# Nanobody variants against a RelE/StbE family toxin

The target is an addiction module toxin of the RelE/StbE family.

Target sequence: MMELHWTTHAIQDREAIYDYIEANNPSAALALDELFAEKAARLINQPSLGRPGRVPGTREWVAHQNYILVYDVVGRSVRMLRILHAARQWPP

Starting nanobody, numbered sequentially along the chain: EVQLVESGGGLVQPGGSLRLSCAASGFIFSDYSMSWVRQAPGKGLEWIGRIRFNGRTKYNPSLKSLVTISRDNSKNTLYLQMNSLRAEDTATYYCARYKPPSGNPNTITASDFKYWGQGTTVTVSS

Here is the predicted structure of the unmutated complex.
Amino acid sequence: MMELHWTTHAIQDREAIYDYIEANNPSAALALDELFAEKAARLINQPSLGRPGRVPGTREWVAHQNYILVYDVVGRSVRMLRILHAARQWPP
Amino acid sequence: EVQLVESGGGLVQPGGSLRLSCAASGFIFSDYSMSWVRQAPGKGLEWIGRIRFNGRTKYNPSLKSLVTISRDNSKNTLYLQMNSLRAEDTATYYCARYKPPSGNPNTITASDFKYWGQGTTVTVSS
């Protein structure tokens, strides 16, 4: 079974999203944060769910209406690289 | 299946300290926010606080000086440290997967939290 790893940047993205939403809607912030964890876990068994990403070697999965999971697969690891808002230009 | 098992309860003298543990299994513990709640005999449920996956905490303002929540993700274990215990802290203590309470933290219901343990009883008495 593959392993799931959250990079420092992906954790920072996850926290920034949580803090932004929690300010006005704690229930939505938690639900979305748990959705990211659930969606990332699916990649352990289905690493090809995302499409080839805008950065070579990465994959992108529109896991939520407004958010894209950016990840790669290296050896036996699925690595969560970023969580992007769907309208955000990335890389900058 | 999700399982949460509390332990460490017992009899403690007023002014004493106690650390409760909650062993988690059946889910990726390190990805989820966790909470402690308690219920004194004949009373409603009271939210104690929550801890996010990365260790950030938030507490019921009325209990903040009494308690510290921590977690060890490598051991899938949630902790509640209680200090300067009083008779009014006698209760059954539960761990749960966190859900923000829909109302006052001192008047929560079971539906305000996801997946619950069976509880561990703390009695503060001389």
């Amino acid at each position: 079974m593959m392993e799931l790893h959250w990079t420092t940047h992906a954790i920072q993205d996850r926290e920034a999203i949580y803090d932004y939403i929690e300010a006005n809607n704690p229930s939505a912030a938690l639900a979305l944060d748990e959705l990211f964890a659930e969606k990332a876990a699916r990649l352990i068994n289905q690493p090809s769910l995302g499409r080839p990403g805008r950065v070579p070697g990465t994959r992108e999965w529109v896991a939520h209406q407004n958010y894209i999971l950016v990840y790669d697969v290296v050896g036996r690891s699925v690595r969560m690289l970023r969580i992007l808002h769907a309208a955000r230009q990335w890389p900058p | 299946e999700v399982q949460l098992v509390e332990s460490g309860g017992g009899l403690v003298q007023p002014g004493g300290s106690l650390r409760l543990s909650c062993a988690a299994s059946g889910f990726i513990f390190s990805d989820y926010s966790m909470s402690w709640v308690r219920q004194a005999p004949g009373k409603g449920l009271e939210w104690i606080g929550r801890i996010r996956f990365n260790g950030r905490t938030k507490y019921n303002p009325s209990l903040k000086s009494l308690v510290t929540i921590s977690r060890d993700n490598s051991k899938n274990t949630l902790y509640l440290q209680m200090n300067s215990l009083r008779a009014e802290d006698t209760a059954t203590y539960y761990c749960a997967r966190y859900k923000p309470p829909s109302g006052n933290p001192n008047t929560i219901t079971a539906s305000d939290f996801k997946y619950w343990g069976q509880g561990t009883t703390v009695t503060v008495s001389s």

All complexes described here are computed models, and the binding outcomes are predictions rather than measurements.

1. Asp31Pro+Arg52Tyr is predicted to destabilize the complex severely. In the starting nanobody, the Asp31 backbone hydrogen-bonds to target Arg14, while Arg52 forms salt bridges with target Glu15 and Asp33 and rests against Tyr18. The variant cannot be placed reliably, but proline constrains the backbone and tyrosine removes a complementary charge, so either could be responsible.

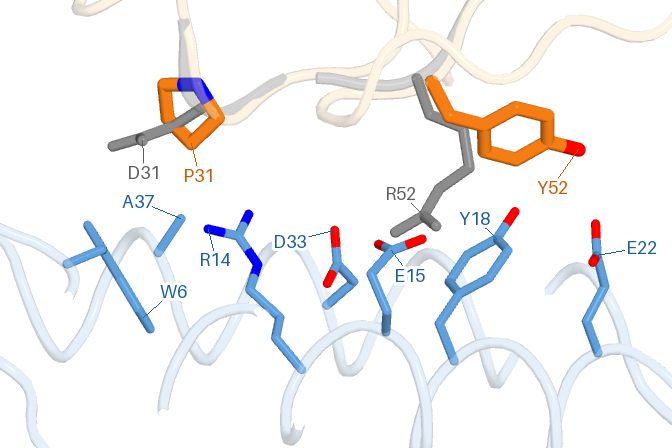
Arg52Tyr+Asp31Pro overlaid on the earlier pose, with old side chains gray, new ones orange and target residues, including Arg14, Glu15 and Asp33, blue. Here and below, any dashes link polar atoms that lie close in one sampled model; the text follows the consensus of the predictions, so the two can differ.

2. With Arg52Tyr+Pro100Ser, the modelled interaction gets much weaker. Besides losing the arginine, the binder gives up a CDR3 proline that lies against target Pro26, Ser27 and Leu30. No dependable pose emerges, though the mutation shared with round 1 casts suspicion on Arg52Tyr.

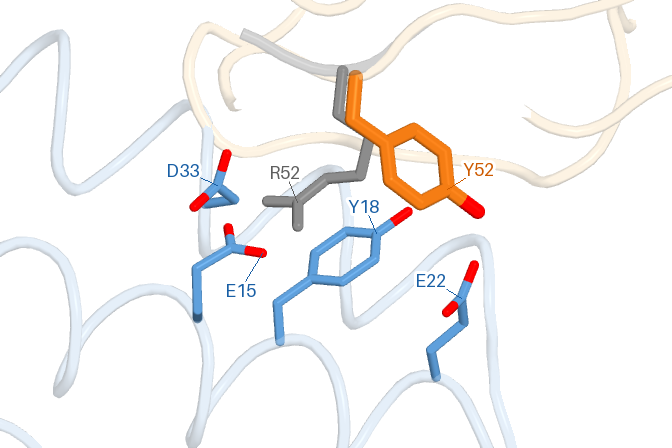
Arg52Tyr overlaid on the earlier pose, near target Glu15, Tyr18, Glu22 and Asp33.

3. Asn54Asp+Pro100Thr greatly weakens the modelled interaction. Binder Asn54 hydrogen-bonds to target Glu15, which an aspartate might repel. The variant's placement is uncertain, however, and the effect of replacing Pro100 cannot be separated.

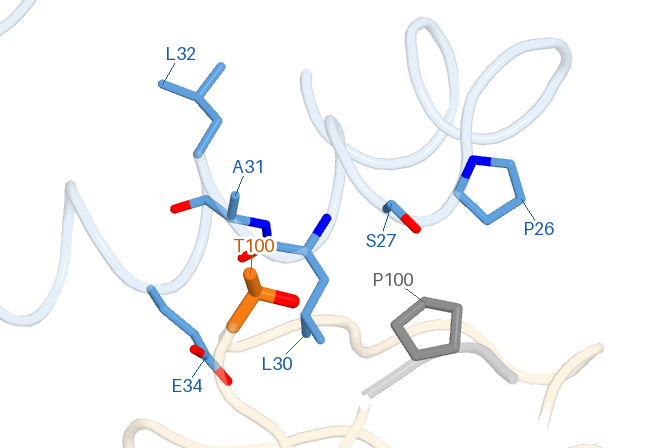
Pro100Thr overlaid on the earlier pose, near target Pro26, Ser27 and Leu30.

4. For Pro100Ile+Lys114Tyr, the prediction is a far less stable complex, so the starting design remains the current lead. The mutations replace the proline beside target Leu30 and a lysine that only grazes target Glu34. Without a trustworthy pose, the contacts cannot explain the loss.

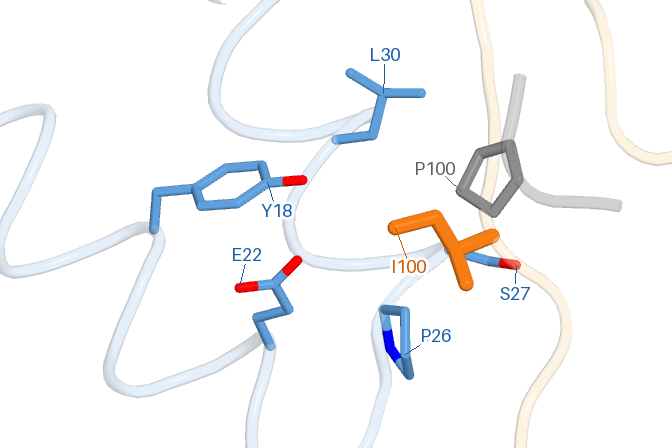
Pro100Ile with target Tyr18, Glu22, Pro26, Ser27 and Leu30.

5. Asn54Thr+Pro105Ser is predicted to stabilize the complex greatly and becomes the current lead. Binder Thr54 keeps the hydrogen bond to target Glu15 and adds packing against it, plausibly through its methyl group. Position 105 makes no persistent contact before or after, although removing proline could let CDR3 settle differently. Neither mutation can be credited alone.

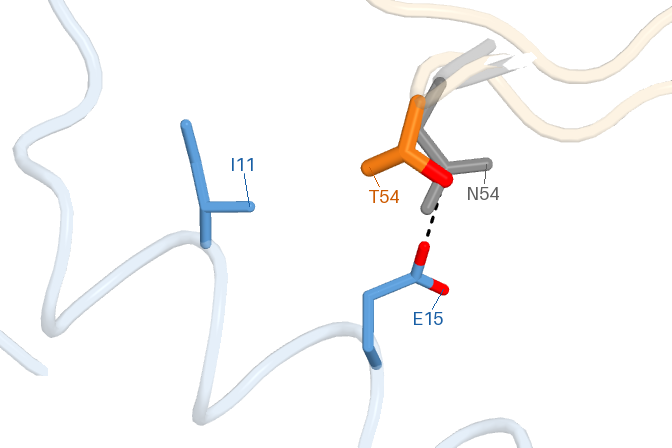
Asn54Thr beside target Ile11 and Glu15.

6. The modelled interaction gets stronger with Tyr32His+Pro100Leu, and both mutations are carried forward. Binder His32 retains the tyrosine's packing against target Ala37 and Glu38, while its contact with Glu34 becomes a hydrogen bond. Binder Pro100, which by now lies against target Glu38, gives way to a leucine that also reaches Glu34. Either change may improve the fit to this helix.

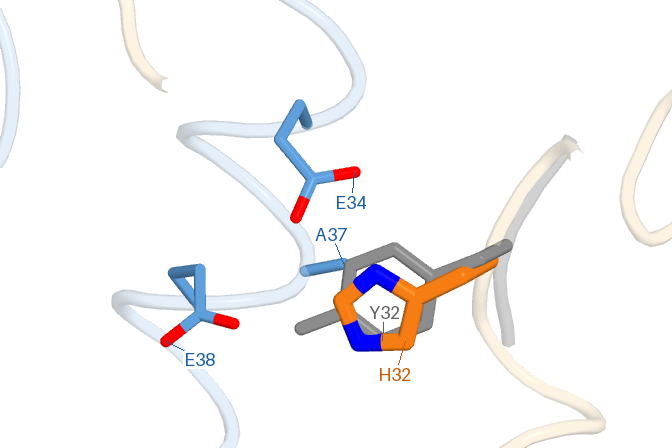
Tyr32His beside target Glu34, Ala37 and Glu38.

7. Asp31Ser+Arg56Lys+Pro101Asp+Ser105Tyr is predicted to destabilize the complex and is dropped. Binder Lys56 keeps the salt bridge to target Glu15 but loses Asp19, and Asp101 abandons the proline's packing against target Ala31 and Leu35. Binder Ser31 preserves the hydrogen bonds to target Trp6 and Arg14, while position 105 stays peripheral. The losses apparently outweigh gains elsewhere, such as binder Ile28 meeting target Ala41.

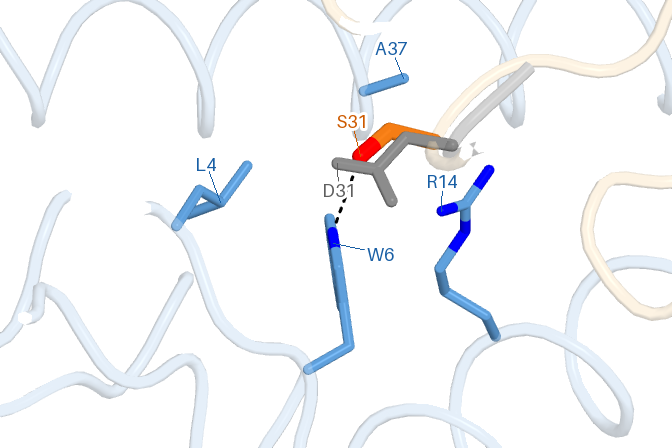
Asp31Ser among target Leu4, Trp6, Arg14 and Ala37.

8. Phe53Thr makes the modelled interaction much weaker and is not kept. The binder's phenylalanine lies against target Ile11 and Arg14, and with threonine no convincing arrangement is found. A small polar side chain probably cannot cover the nonpolar surface offered by the isoleucine and the arginine's stem.

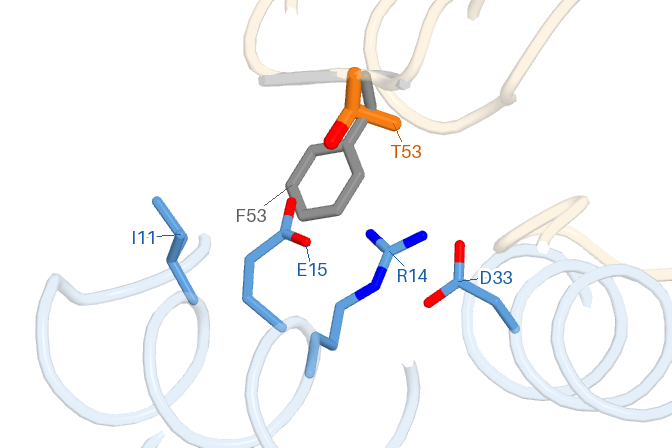
Phe53Thr overlaid on the earlier pose, near target Ile11 and Arg14.

9. Pro101Gly strengthens the modelled interaction and joins the current lead. The proline's packing against target Ala31 and Leu35 gives way to glancing contact with Ala31 and Leu32, while binder His32 gains packing against target Glu34. Since local contact shrinks, the benefit may come from releasing the proline's backbone constraint.

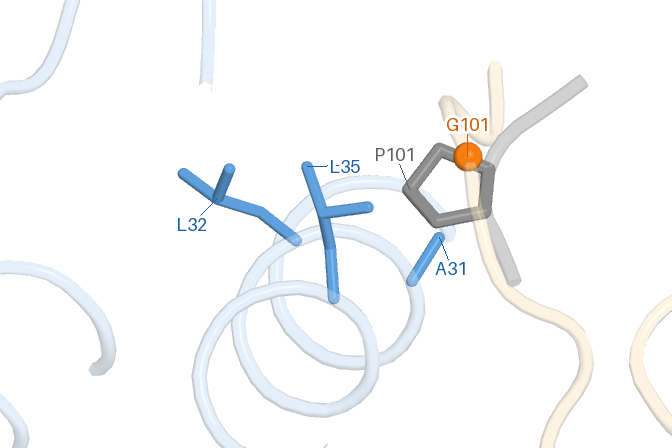
Pro101Gly beside target Ala31, Leu32 and Leu35.

10. Ile28Ala+Asp31Ser+His32Tyr+Ile108Val is predicted to destabilize the complex sharply and is discarded. Binder Val108 loses the isoleucine's hydrophobic contact with target Pro26 and Leu30. In CDR1, the hydrogen bonds to target Trp6 and Glu34 disappear, as do the faint contacts of binder Ile28. These losses may add up, but none is isolated.

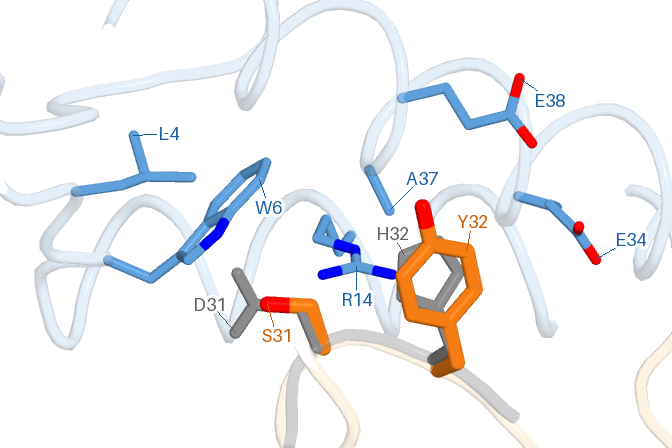
His32Tyr+Asp31Ser with target Trp6, Arg14, Glu34 and Glu38.

11. Ser102Ala leaves predicted stability essentially unchanged, and the current lead keeps serine. Either residue merely brushes target Ala31, suggesting that the hydroxyl contributes little in this design.

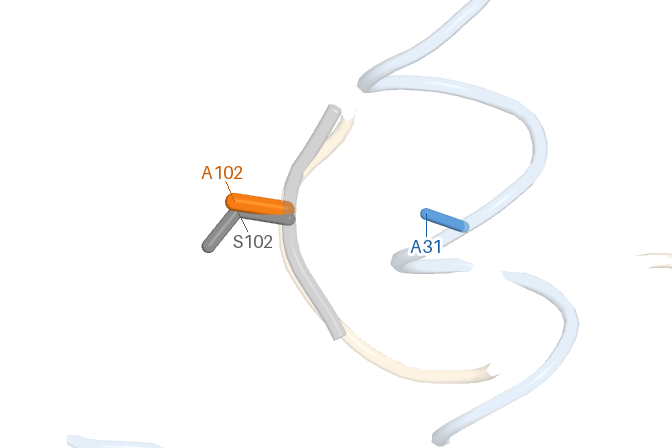
Ser102Ala beside target Ala31.

12. Under Asp31Ile+Arg97Thr the modelled interaction gets weaker, so the current lead stands. Binder Arg97 forms salt bridges with target Glu34 and Glu38, whereas threonine makes no lasting contact. Binder Ile31 trades the hydrogen bond to target Trp6 for packing against Ala37. Lost charge pairing is a likely cause, though both mutations may contribute.

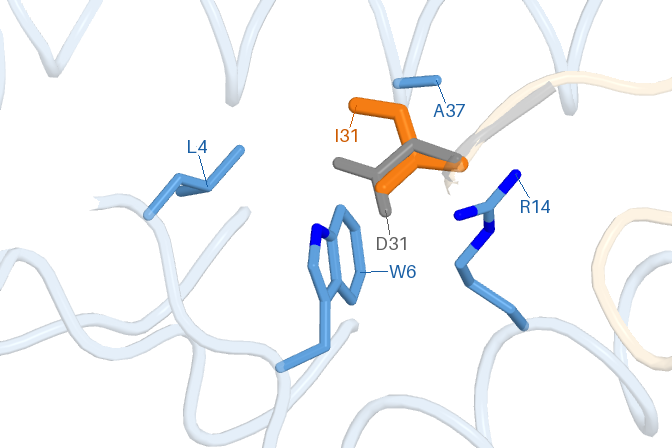
Asp31Ile among target Leu4, Trp6, Arg14 and Ala37.

13. Gly101Val has no appreciable effect on the modelled interaction, and glycine stays. Valine likewise only skims target Ala31, although binder Ser102 gains packing against target Ser27 and Ala28. This tolerance suggests that round 9 owes more to removing proline than to glycine's small size.

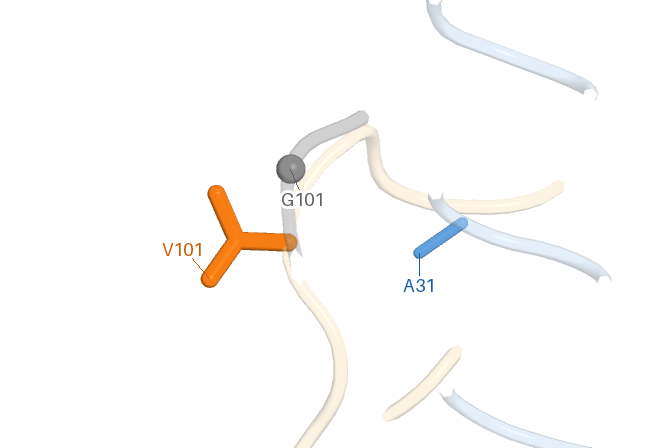
Gly101Val beside target Ala31.

14. Asp31Asn+Tyr98Ser+Leu100Ile+Gly103Thr is predicted to stabilize the complex and becomes the current lead. Binder Asn31 adds hydrogen bonds to target Arg14 and the Ala37 backbone, and Thr103 hydrogen-bonds to target Ser27, which glycine hardly reaches. Binder Ser98 still meets target Leu30 and Glu34, while Ile100 retains target Leu35 and Glu38 but loses Glu34. Binder Arg52 also exchanges target Asp33 for Asp19 and Glu22. The richer polar network plausibly explains the collective gain.

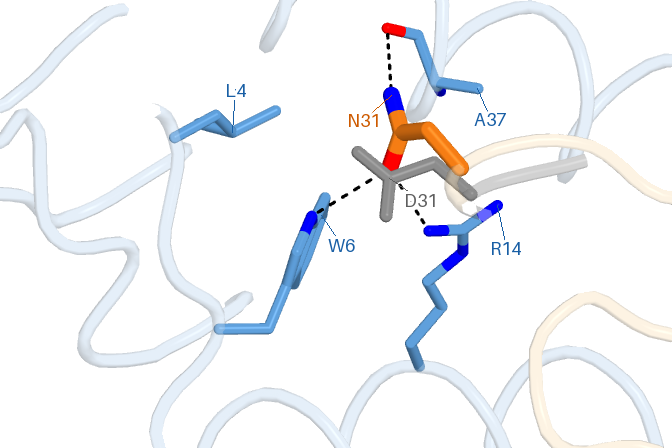
Asp31Asn among target Leu4, Trp6, Arg14 and Ala37.

15. With Arg52Tyr+Thr103Glu, predicted stability falls steeply, and neither mutation is retained. Binder Tyr52 finds packing and hydrogen bonds, but cannot reproduce the salt bridges to target Glu15, Asp19 and Glu22. Binder Glu103 loses the hydrogen bonds to target Ser27. Together with rounds 1 and 2, this suggests that position 52 needs positive charge, although Arg52Tyr never appears alone.

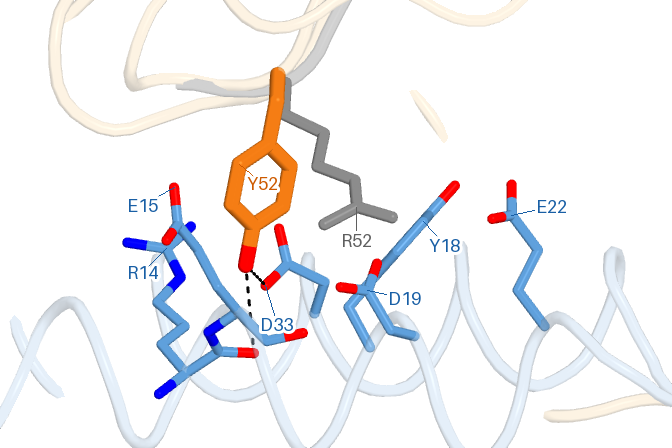
Arg52Tyr with target Glu15, Tyr18, Asp19, Glu22 and Asp33.

16. Asn31Ser leaves the modelled interaction about as strong as before, and the current lead keeps asparagine. Serine preserves the hydrogen bond to target Trp6 and the backbone bond to Arg14, but drops the additional Arg14 bond and the Ala37 contacts. These therefore seem dispensable, which cautions against crediting round 14 to asparagine's extra bonds.

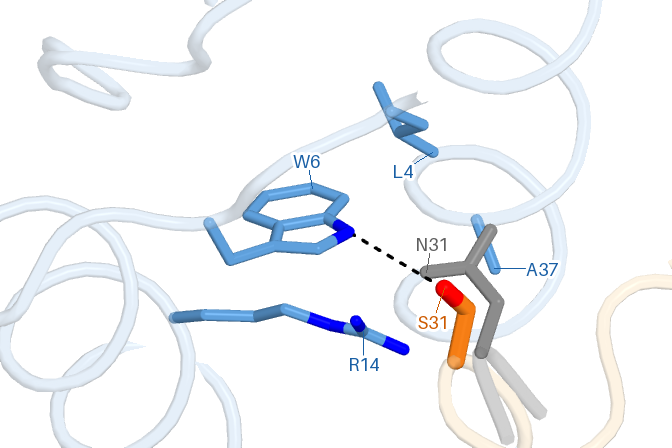
Asn31Ser among target Leu4, Trp6, Arg14 and Ala37.

The best design overall comes from round 14 and is predicted to form a far more stable complex than the start. It carries Asp31Asn+Tyr32His+Asn54Thr+Tyr98Ser+Pro100Ile+Pro101Gly+Gly103Thr+Pro105Ser.

Final sequence: EVQLVESGGGLVQPGGSLRLSCAASGFIFSNHSMSWVRQAPGKGLEWIGRIRFTGRTKYNPSLKSLVTISRDNSKNTLYLQMNSLRAEDTATYYCARSKIGSTNSNTITASDFKYWGQGTTVTVSS

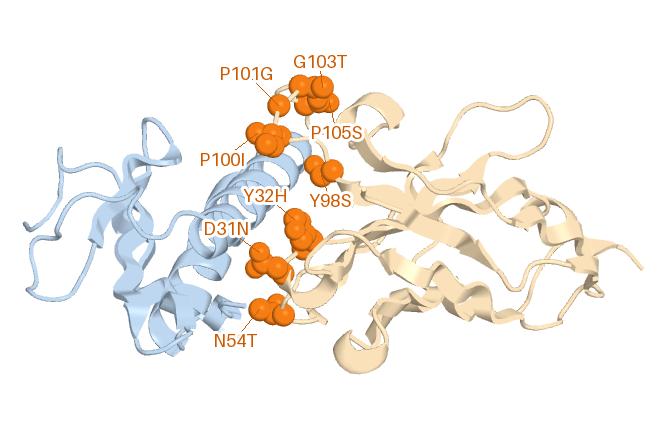
The whole final complex, with the target pale blue, the binder pale orange and side chains that differ from the start as orange spheres.

The predictions favor a binder that meets this target's acidic helices with positive charge: Arg50, Arg52 and Arg56 facing the patch of target Glu15, Asp19 and Glu22, and Arg97 facing target Glu34 and Glu38. They also favor substantial nonpolar side chains, most clearly Phe53 against target Ile11 and Arg14, and probably Ile108 against target Pro26 and Leu30, with leucine or isoleucine at binder position 100 in the later designs.

Hydrogen-bonding groups complete the preferred interface: Thr54 for target Glu15, His32 for target Glu34 and Thr103 for target Ser27, each supported only by combined mutations. On the binder, position 31 accepts asparagine or serine, and position 101 does better with glycine or valine than with proline. The models argue against removing the interface arginines or replacing Phe53 with a small polar residue and, less certainly, against acidic side chains at binder positions 54, 101 and 103.